A glutamate near the end of a helix, one negative charge beside a cluster of phenylalanines, marked our site on the ATP-dependent Clp protease adapter protein ClpS from an unclassified Rhizobium.

Our target sequence was: MSDNDIALKPKARSKPKLDRPKLYKVILVNDDFTPREFVIMVLKAVFRMSEETGYRVMLTAHKLGTSVVVVCAKDIAETKAKEAVDFGKEAGFPLMFVTEPEE

We started from this antibody Fv: VH: EVQLQESGPSLVKPSQTLSLTCSVTGDSVRKGLWNWIRKFPGNKLEYMGYIFRIGFTGYNPSLESRISITRDTSKNQYYLQLNSVTTEDTATYFCARLARAGGEDYWGQGTTLTVSS VL: QAVVTQESALTTSPGETVTLTCRSSTGAITKNQVINWVQEKPDHLFTGLIGGTSIRFPGVPARFSGSLIGDKAALTITGAQTEDEAIYFCALMSFHLPVFGGGTKLTVL

A model of the two together, with the target as the first chain:
Amino acid sequence: MSDNDIALKPKARSKPKLDRPKLYKVILVNDDFTPREFVIMVLKAVFRMSEETGYRVMLTAHKLGTSVVVVCAKDIAETKAKEAVDFGKEAGFPLMFVTEPEE
Amino acid sequence: EVQLQESGPSLVKPSQTLSLTCSVTGDSVRKGLWNWIRKFPGNKLEYMGYIFRIGFTGYNPSLESRISITRDTSKNQYYLQLNSVTTEDTATYFCARLARAGGEDYWGQGTTLTVSS
Amino acid sequence: QAVVTQESALTTSPGETVTLTCRSSTGAITKNQVINWVQEKPDHLFTGLIGGTSIRFPGVPARFSGSLIGDKAALTITGAQTEDEAIYFCALMSFHLPVFGGGTKLTVL
Repeated sequence: MSDNDIALKPKARSKPKLDRPKLYKVILVNDDFTPREFVIMVLKAVFRMSEETGYRVMLTAHKLGTSVVVVCAKDIAETKAKEAVDFGKEAGFPLMFVTEPEE
Repeated sequence: EVQLQESGPSLVKPSQTLSLTCSVTGDSVRKGLWNWIRKFPGNKLEYMGYIFRIGFTGYNPSLESRISITRDTSKNQYYLQLNSVTTEDTATYFCARLARAGGEDYWGQGTTLTVSS
Repeated sequence: QAVVTQESALTTSPGETVTLTCRSSTGAITKNQVINWVQEKPDHLFTGLIGGTSIRFPGVPARFSGSLIGDKAALTITGAQTEDEAIYFCALMSFHLPVFGGGTKLTVL
């Protein structure tokens, strides 16, 4: 799915209006039970973050209650959020990721 | 249909390292969360720790300095190592798959280990 | 660290209803916390009974049920049988490591 097509050369007096697919945030929701190292492991495995970036995202969720993990197309956001939540379910932690439109 | 079986020595001397194997059939240790639990004389259960996907582990803080849980996915086994044992480590040791968000429990038969000089 | 407390021993008779309880030192056990129940028979035969506080595992007799009662979790055996004589442990599963209770020795006379 291509959500971020680059606009081609505009015509001389007008350019095509670039319609973008609606983007969605994947949001990590803080909880008091999931170990910090586990959260970072999921961020690395599912969202391909570095250790440093995963740590910062986890700390942001801890401090502010939530943290934006990624912004992408709806289907990708929902798939990644579900994959991340399923890591927590499999381990028995209440780890939560949600999606919402970026607007 | 999931079966777990512990194996290892029944006697270890103080200060030595205890090493146990859990052999798993009917499911892959590559996925899921695989536990070690021990039961002391006097019927007290202690959760020791787990190994999860990609080798991620979690340990009981009281054991963290001495415990290591590892796995070999090609043999479908996971292992317990407990360093610097004392007589207080005498217990029956169980490997287990415990239900969390769904599924069911599977327990090994347990293996009794005595720490004695 | 949380301490999970159970009755040390209970005695019942065949056909009676008996309730075993499980209490956490950290406060009331709520629906957001997960309690498992496991039965131990000789020699070291552990059989899971209840997961998710109230869900019987496959093959567990219908006389076993799990619930929340007040601020505790409970295992109820409706119509106890002599083979139910065993030690019953609860485990609080809802934080990063399970915490086992001290176990209840149930005698059926």

Every structure and binding effect here was computed rather than measured, and would need confirming at the bench. Residues were numbered sequentially along each chain, and I'll call the binder's heavy or light.

That glutamate, target E90, initially formed a salt bridge with heavy R53. Nearby, heavy F52, I54 and F56 gathered around target M41, while light CDR3 reached toward target F33, P35 and F93.

## Variant 1: three aromatics

We began with heavy Y50I, heavy F52L and light F95L. Heavy Y50 had grazed target F93, heavy F52 had nestled among target F38, M41, F87, E90 and A91, and light F95 had met target F33. Predicted binding was far weaker, with no reliable placement of the antibody. Losing aromatic surface was a plausible cause, though no single edit could be blamed.

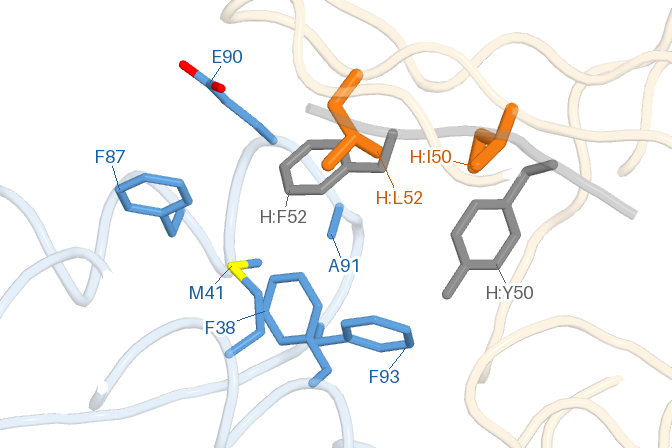
Heavy F52L and Y50I near target F38, M41, F87 and F93, with old side chains gray, new ones orange and target residues blue. These views use one predicted model apiece and draw its polar contacts as dashes; some don't hold up in repeat predictions, and the text doesn't count them.

## Variant 2: heavy I54V

Heavy I54V trimmed a side chain resting on target M41. This was predicted to be harmless, and the running best stayed put. Valine still reached that methionine, so the extra carbon seemed dispensable.

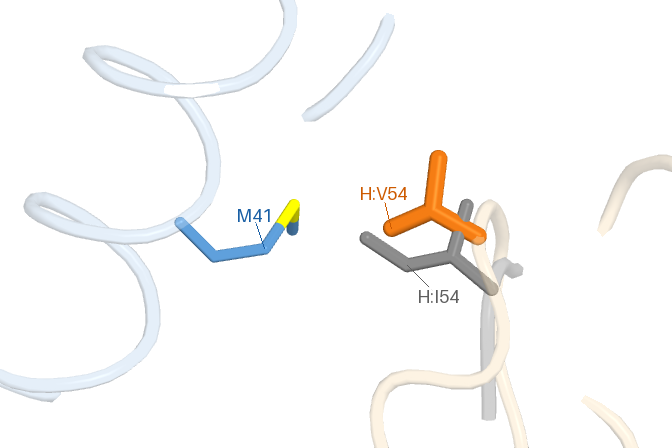
Heavy I54V beside target M41.

## Variant 3: light H96D

Light H96D put an acid where histidine had lain against target P35 and F93. It was predicted to impair binding. The binding geometry became uncertain, perhaps because a small charged group substituted poorly for a ring against nonpolar neighbors.

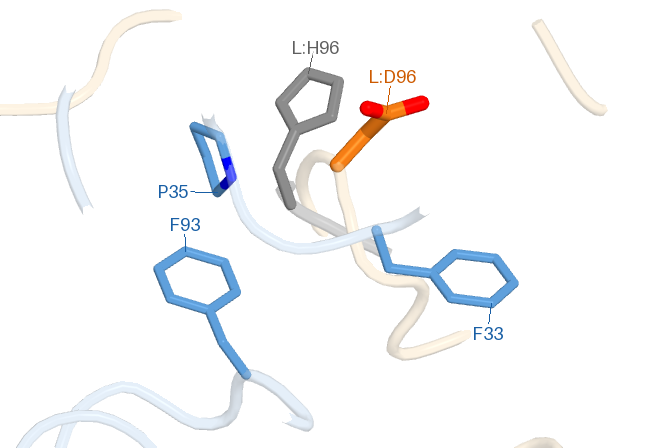
Light H96D, overlaid on the earlier pose, with target F33, P35 and F93.

## Variant 4: edits in three loops

Next came heavy I54L, light I29V and light F95K. Heavy I54 had touched target M41 and light F95 target F33, while light I29 had no lasting contact. The combination was computed to be favorable and became the running best.

Heavy L54 only brushed target M41 and A45, and neither new light residue steadily touched ClpS. Elsewhere, light N32 settled against target F33 and P94, and heavy R100 moved its hydrogen bond from the backbone of target A91 to that of G92. Those adjustments may have helped, but the credit belonged to the trio.

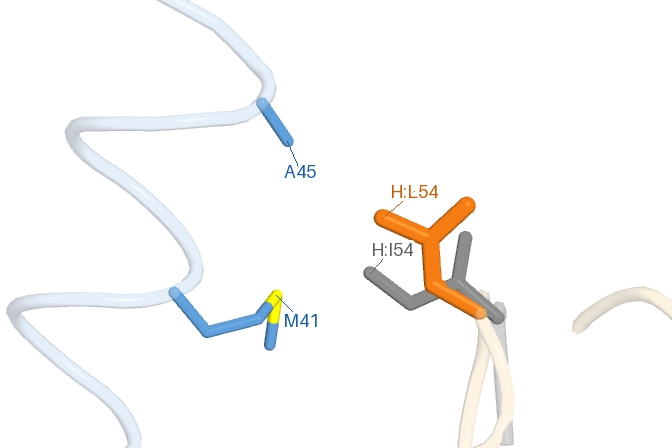
Heavy I54L with target M41 and A45.

## Variant 5: heavy R100L

Heavy R100L replaced the arginine that lay against target G92 and hydrogen-bonded to its backbone. The predicted loss was large, and no dependable complex emerged. Exposed backbone probably needed a polar partner, which leucine's side chain could not be.

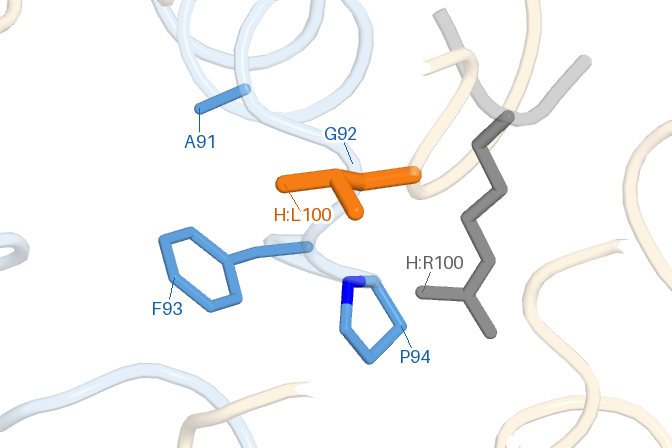
Heavy R100L, superimposed on the earlier pose, beside target A91 through P94.

## Variant 6: light M93R

Light M93R introduced a charge where methionine had contacted target F33 and F93. Predicted binding was essentially unchanged, so methionine stayed. Arginine kept target F33 and hydrogen-bonded to the backbone of target G92, but heavy R100 lost its own bond there. One donor had apparently just replaced another.

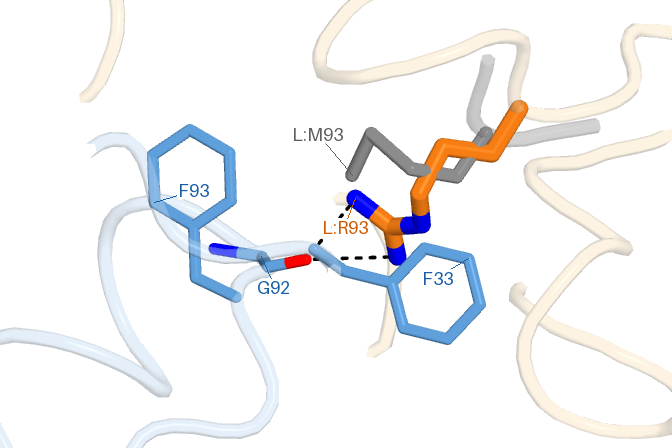
Light M93R among target F33, G92 and F93.

## Variant 7: heavy R53L

Heavy R53 had leaned on target F87 and E90, forming the salt bridge we met earlier. With heavy R53L, predicted binding was much weaker, and the antibody could not be placed with confidence. Arginine's reach or positive charge probably mattered here.

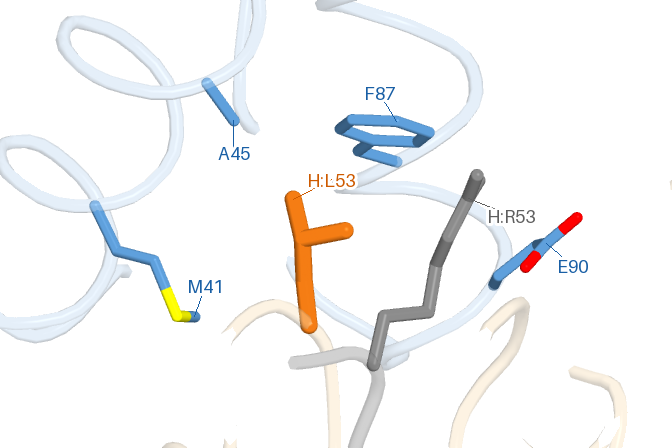
Heavy R53L near target F87 and E90.

## Variant 8: light H96E

Light H96E revisited the histidine, which now touched target F33 and P35 and hydrogen-bonded to the former's backbone. The edit was computed to be unfavorable. Glutamate retained only the proline contact. Both acids had now fallen short, suggesting a need for the ring or its hydrogen-bond donor.

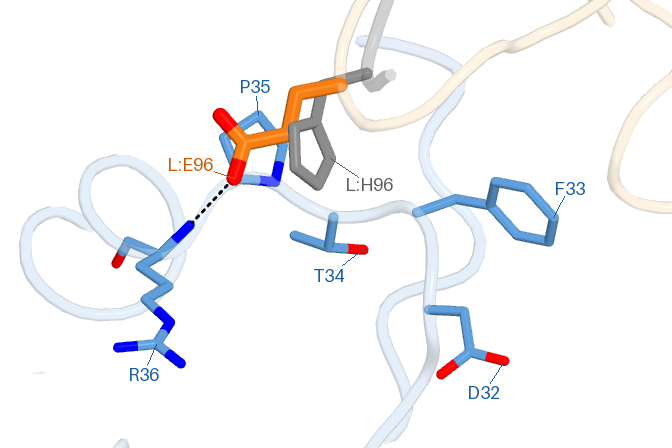
Light H96E alongside target D32 through R36.

## Variant 9: heavy Y50R

Heavy Y50R exchanged a tyrosine resting against target F93 for arginine. It was predicted to be very harmful. Arginine still touched that phenylalanine, although heavy R53 lost its packing against target E90. Placing charge beside a nonpolar patch may have been costly.

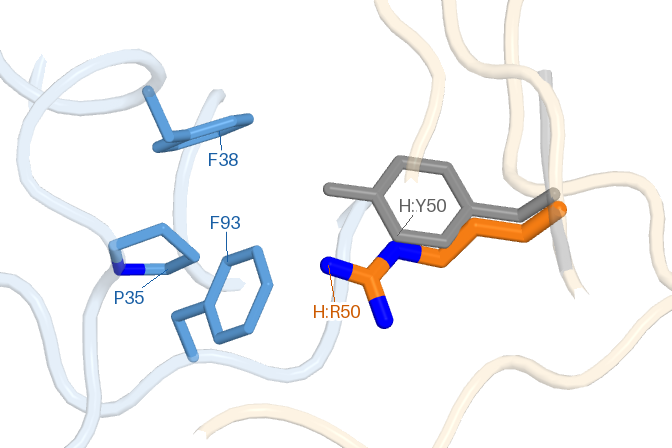
Heavy Y50R with target P35, F38 and F93.

## Variant 10: edits on both chains

Heavy L33S, heavy R53P and light M93W arrived together. The leucine had contacted target A91, the arginine target F87 and E90, and the methionine target F33 and F93. A large predicted loss followed, leaving no trustworthy structure. Removing heavy R53 had already hurt by itself, but the smaller serine or bulkier tryptophan could also have contributed.

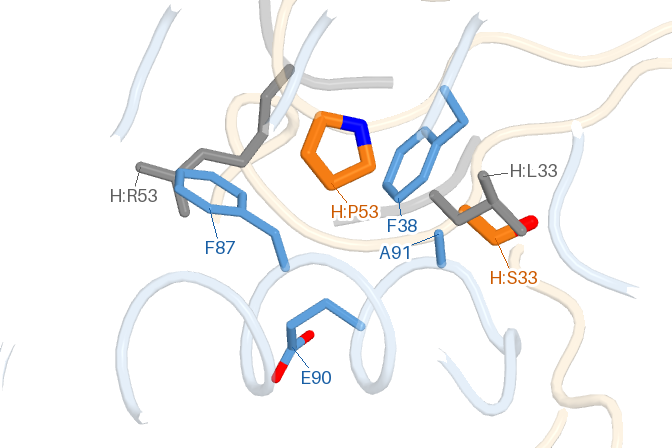
Heavy R53P and L33S near target F38, F87, E90 and A91.

## Variant 11: light V34F

Light V34F enlarged a residue with no consistent target contact. Predicted binding was stronger, and this became the running best. The ring reached target G92, F93 and P94, and heavy A101 met target K89. That added surface seemingly outweighed two losses: heavy R53's packing against target E90 and heavy R100's hydrogen bond to target G92.

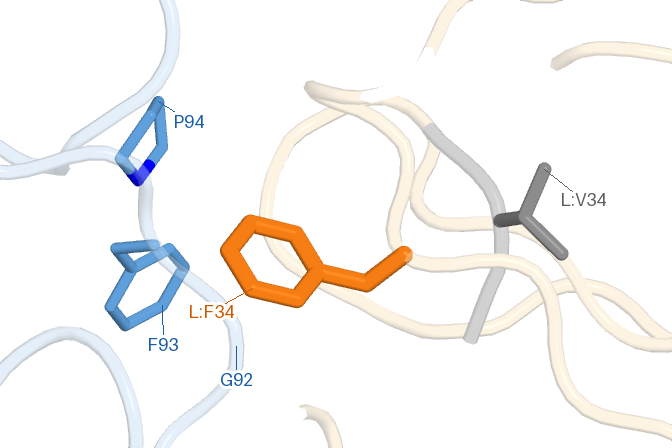
Light V34F with target G92, F93 and P94, the old binder overlaid on the new pose.

## Variant 12: heavy A99N

Heavy A99N gave an amide to another position without steady target contact. It was predicted to improve binding and was carried forward. Asparagine and heavy L33 both came against target E90, which gained hydrogen bonds from the backbones of heavy L33 and R100. Heavy R53 gave up its salt bridge, and heavy F52 left target A91. Surrounding the glutamate more closely probably compensated.

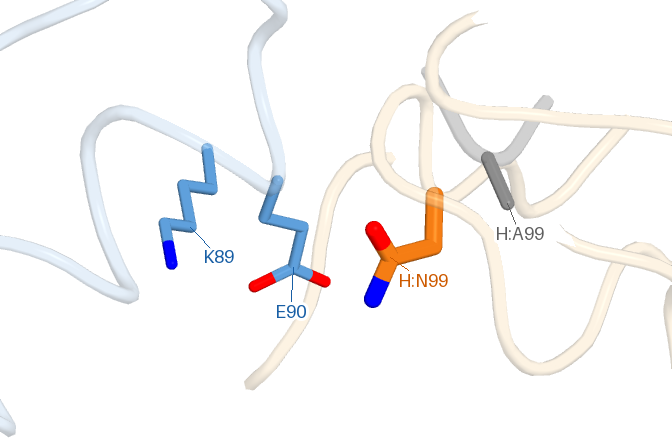
Heavy A99N beside target K89 and E90.

## Variant 13: light N32V

Light N32V made a neighbor of target F33 and P94 nonpolar. This was computed to be strongly unfavorable. Valine kept both contacts, yet heavy L33 lost its hold on target E90, while heavy R53's salt bridge and heavy F52's contact with target A91 returned. The local contacts did not explain so large an effect.

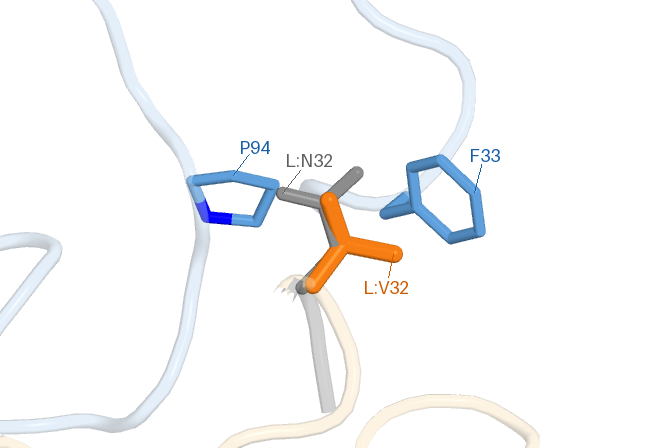
Light N32V with target F33 and P94.

## Variant 14: heavy R53T

By now heavy R53 touched only target F87, and heavy R53T shortened it. Predicted binding was far weaker, although threonine preserved that contact. The salt bridge therefore seemed not to be arginine's whole contribution; length or longer-range attraction may have counted.

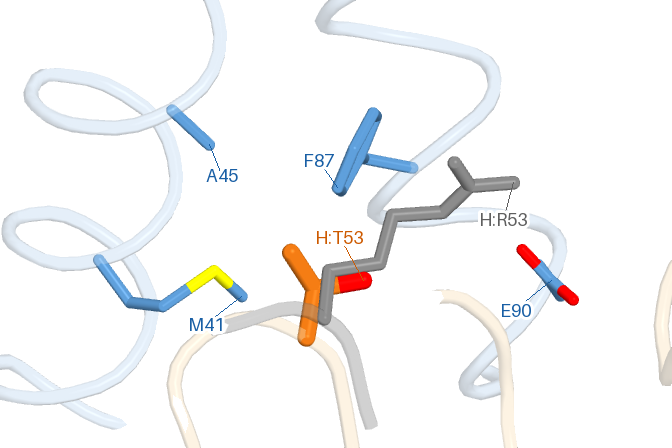
Heavy R53T near target M41, A45, F87 and E90.

## Variant 15: heavy F52M

Heavy F52M substituted a flexible chain for the ring amid target F38, M41, F87 and E90. The result was a steep predicted loss. Methionine touched target F38, F87 and A91 but missed M41 and E90, suggesting that a broad, rigid ring filled this space better.

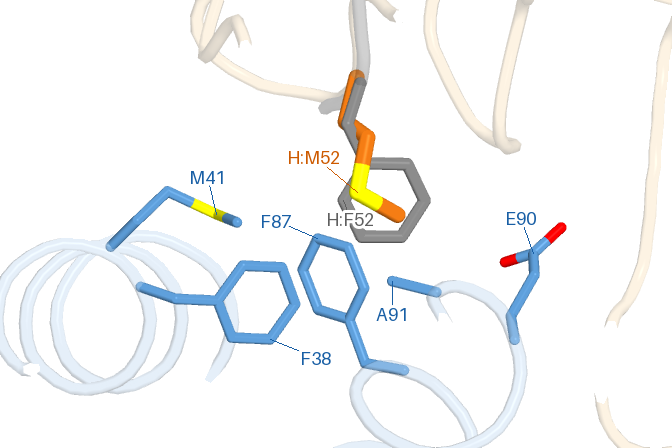
Heavy F52M among target F38, M41, F87, E90 and A91.

## Variant 16: heavy L54D

Heavy L54D placed an acid where leucine now covered target M41, K44 and A45. It was predicted to impair binding severely. Aspartate merely skimmed target M41, A45 and F87. Heavy F52 regained target A91, but heavy L33 lost target E90 and light N32 lost target F33. Despite its lysine, this patch evidently preferred a nonpolar partner.

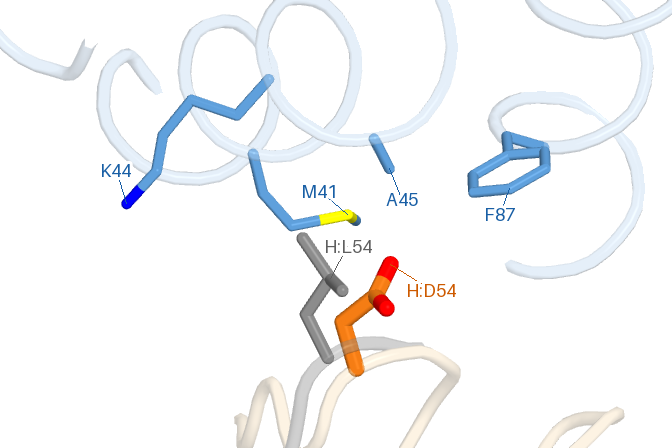
Heavy L54D with target M41, K44, A45 and F87.

## Variant 17: heavy L98K

Heavy L98K added positive charge at a position in glancing contact with target E90. The edit was computed to be highly unfavorable. Lysine hydrogen-bonded to the backbone of target A91, and the antibody shifted. Heavy G32 took over heavy L33's bond to target E90, heavy L33 moved onto target F93, and heavy L54 left target A45. Accommodating lysine probably disturbed the wider fit.

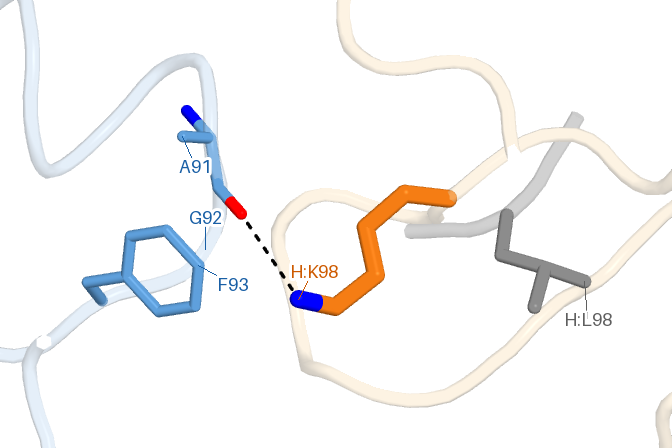
Heavy L98K with target A91, G92 and F93, the old binder superimposed on the new pose.

## Variant 18: heavy F56V

Heavy F56V shrank a side chain spanning target E37, F38 and M41. Predicted binding was much weaker, with no convincing docked arrangement. Valine was presumably too small to cover that stretch of helix.

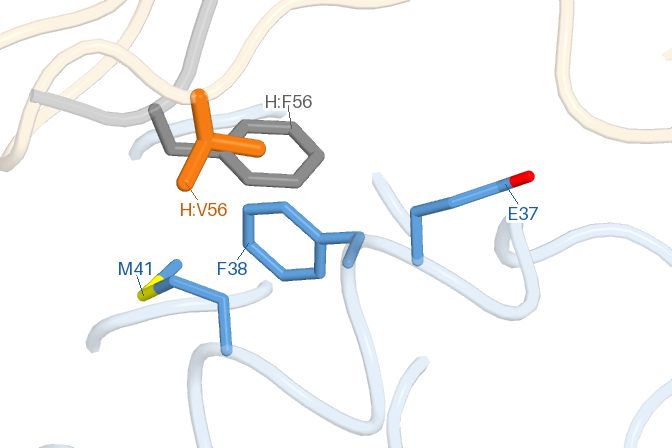
Heavy F56V beside target E37, F38 and M41.

## What ClpS wanted

The overall best was variant 12, with predicted binding far stronger than at the start and a confidently modelled interface. It carried heavy I54L and A99N, plus light I29V, V34F and F95K.

Its sequence was: VH: EVQLQESGPSLVKPSQTLSLTCSVTGDSVRKGLWNWIRKFPGNKLEYMGYIFRLGFTGYNPSLESRISITRDTSKNQYYLQLNSVTTEDTATYFCARLNRAGGEDYWGQGTTLTVSS VL: QAVVTQESALTTSPGETVTLTCRSSTGAVTKNQFINWVQEKPDHLFTGLIGGTSIRFPGVPARFSGSLIGDKAALTITGAQTEDEAIYFCALMSKHLPVFGGGTKLTVL

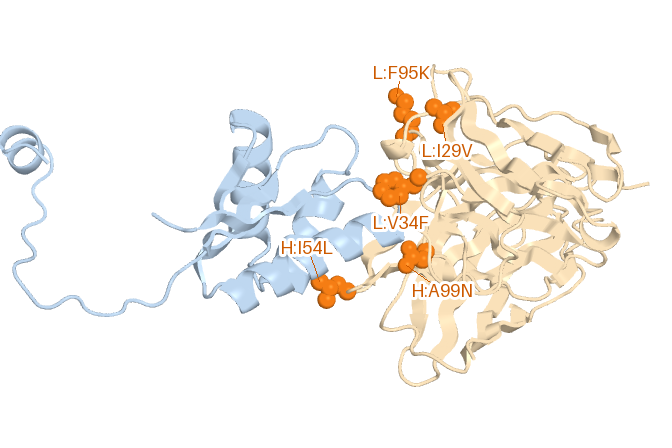
The final complex, with ClpS pale blue, the binder pale orange and side chains differing from the start as orange spheres.

So what should you take away? Against the helical surface around target F38, M41 and F87, the predictions favored aromatic rings at heavy 52 and 56, an aliphatic residue at heavy 54 and arginine at heavy 53. Around target E90, they favored asparagine at heavy 99, with backbone hydrogen bonds from heavy L33 and R100. Along the target's loops, they preferred phenylalanine at light 34, histidine at light 96, asparagine at light 32, tyrosine at heavy 50 and arginine at heavy 100, while light 93 accepted methionine or arginine.

They argued against removing the rings at heavy 52 and 56, shortening the arginines at heavy 53 and 100, placing acids at heavy 54 or light 96, and adding positive charge at heavy 50 or 98. An opposite charge nearby was not enough: the single edits with predicted gains extended small, uninvolved side chains to meet the target.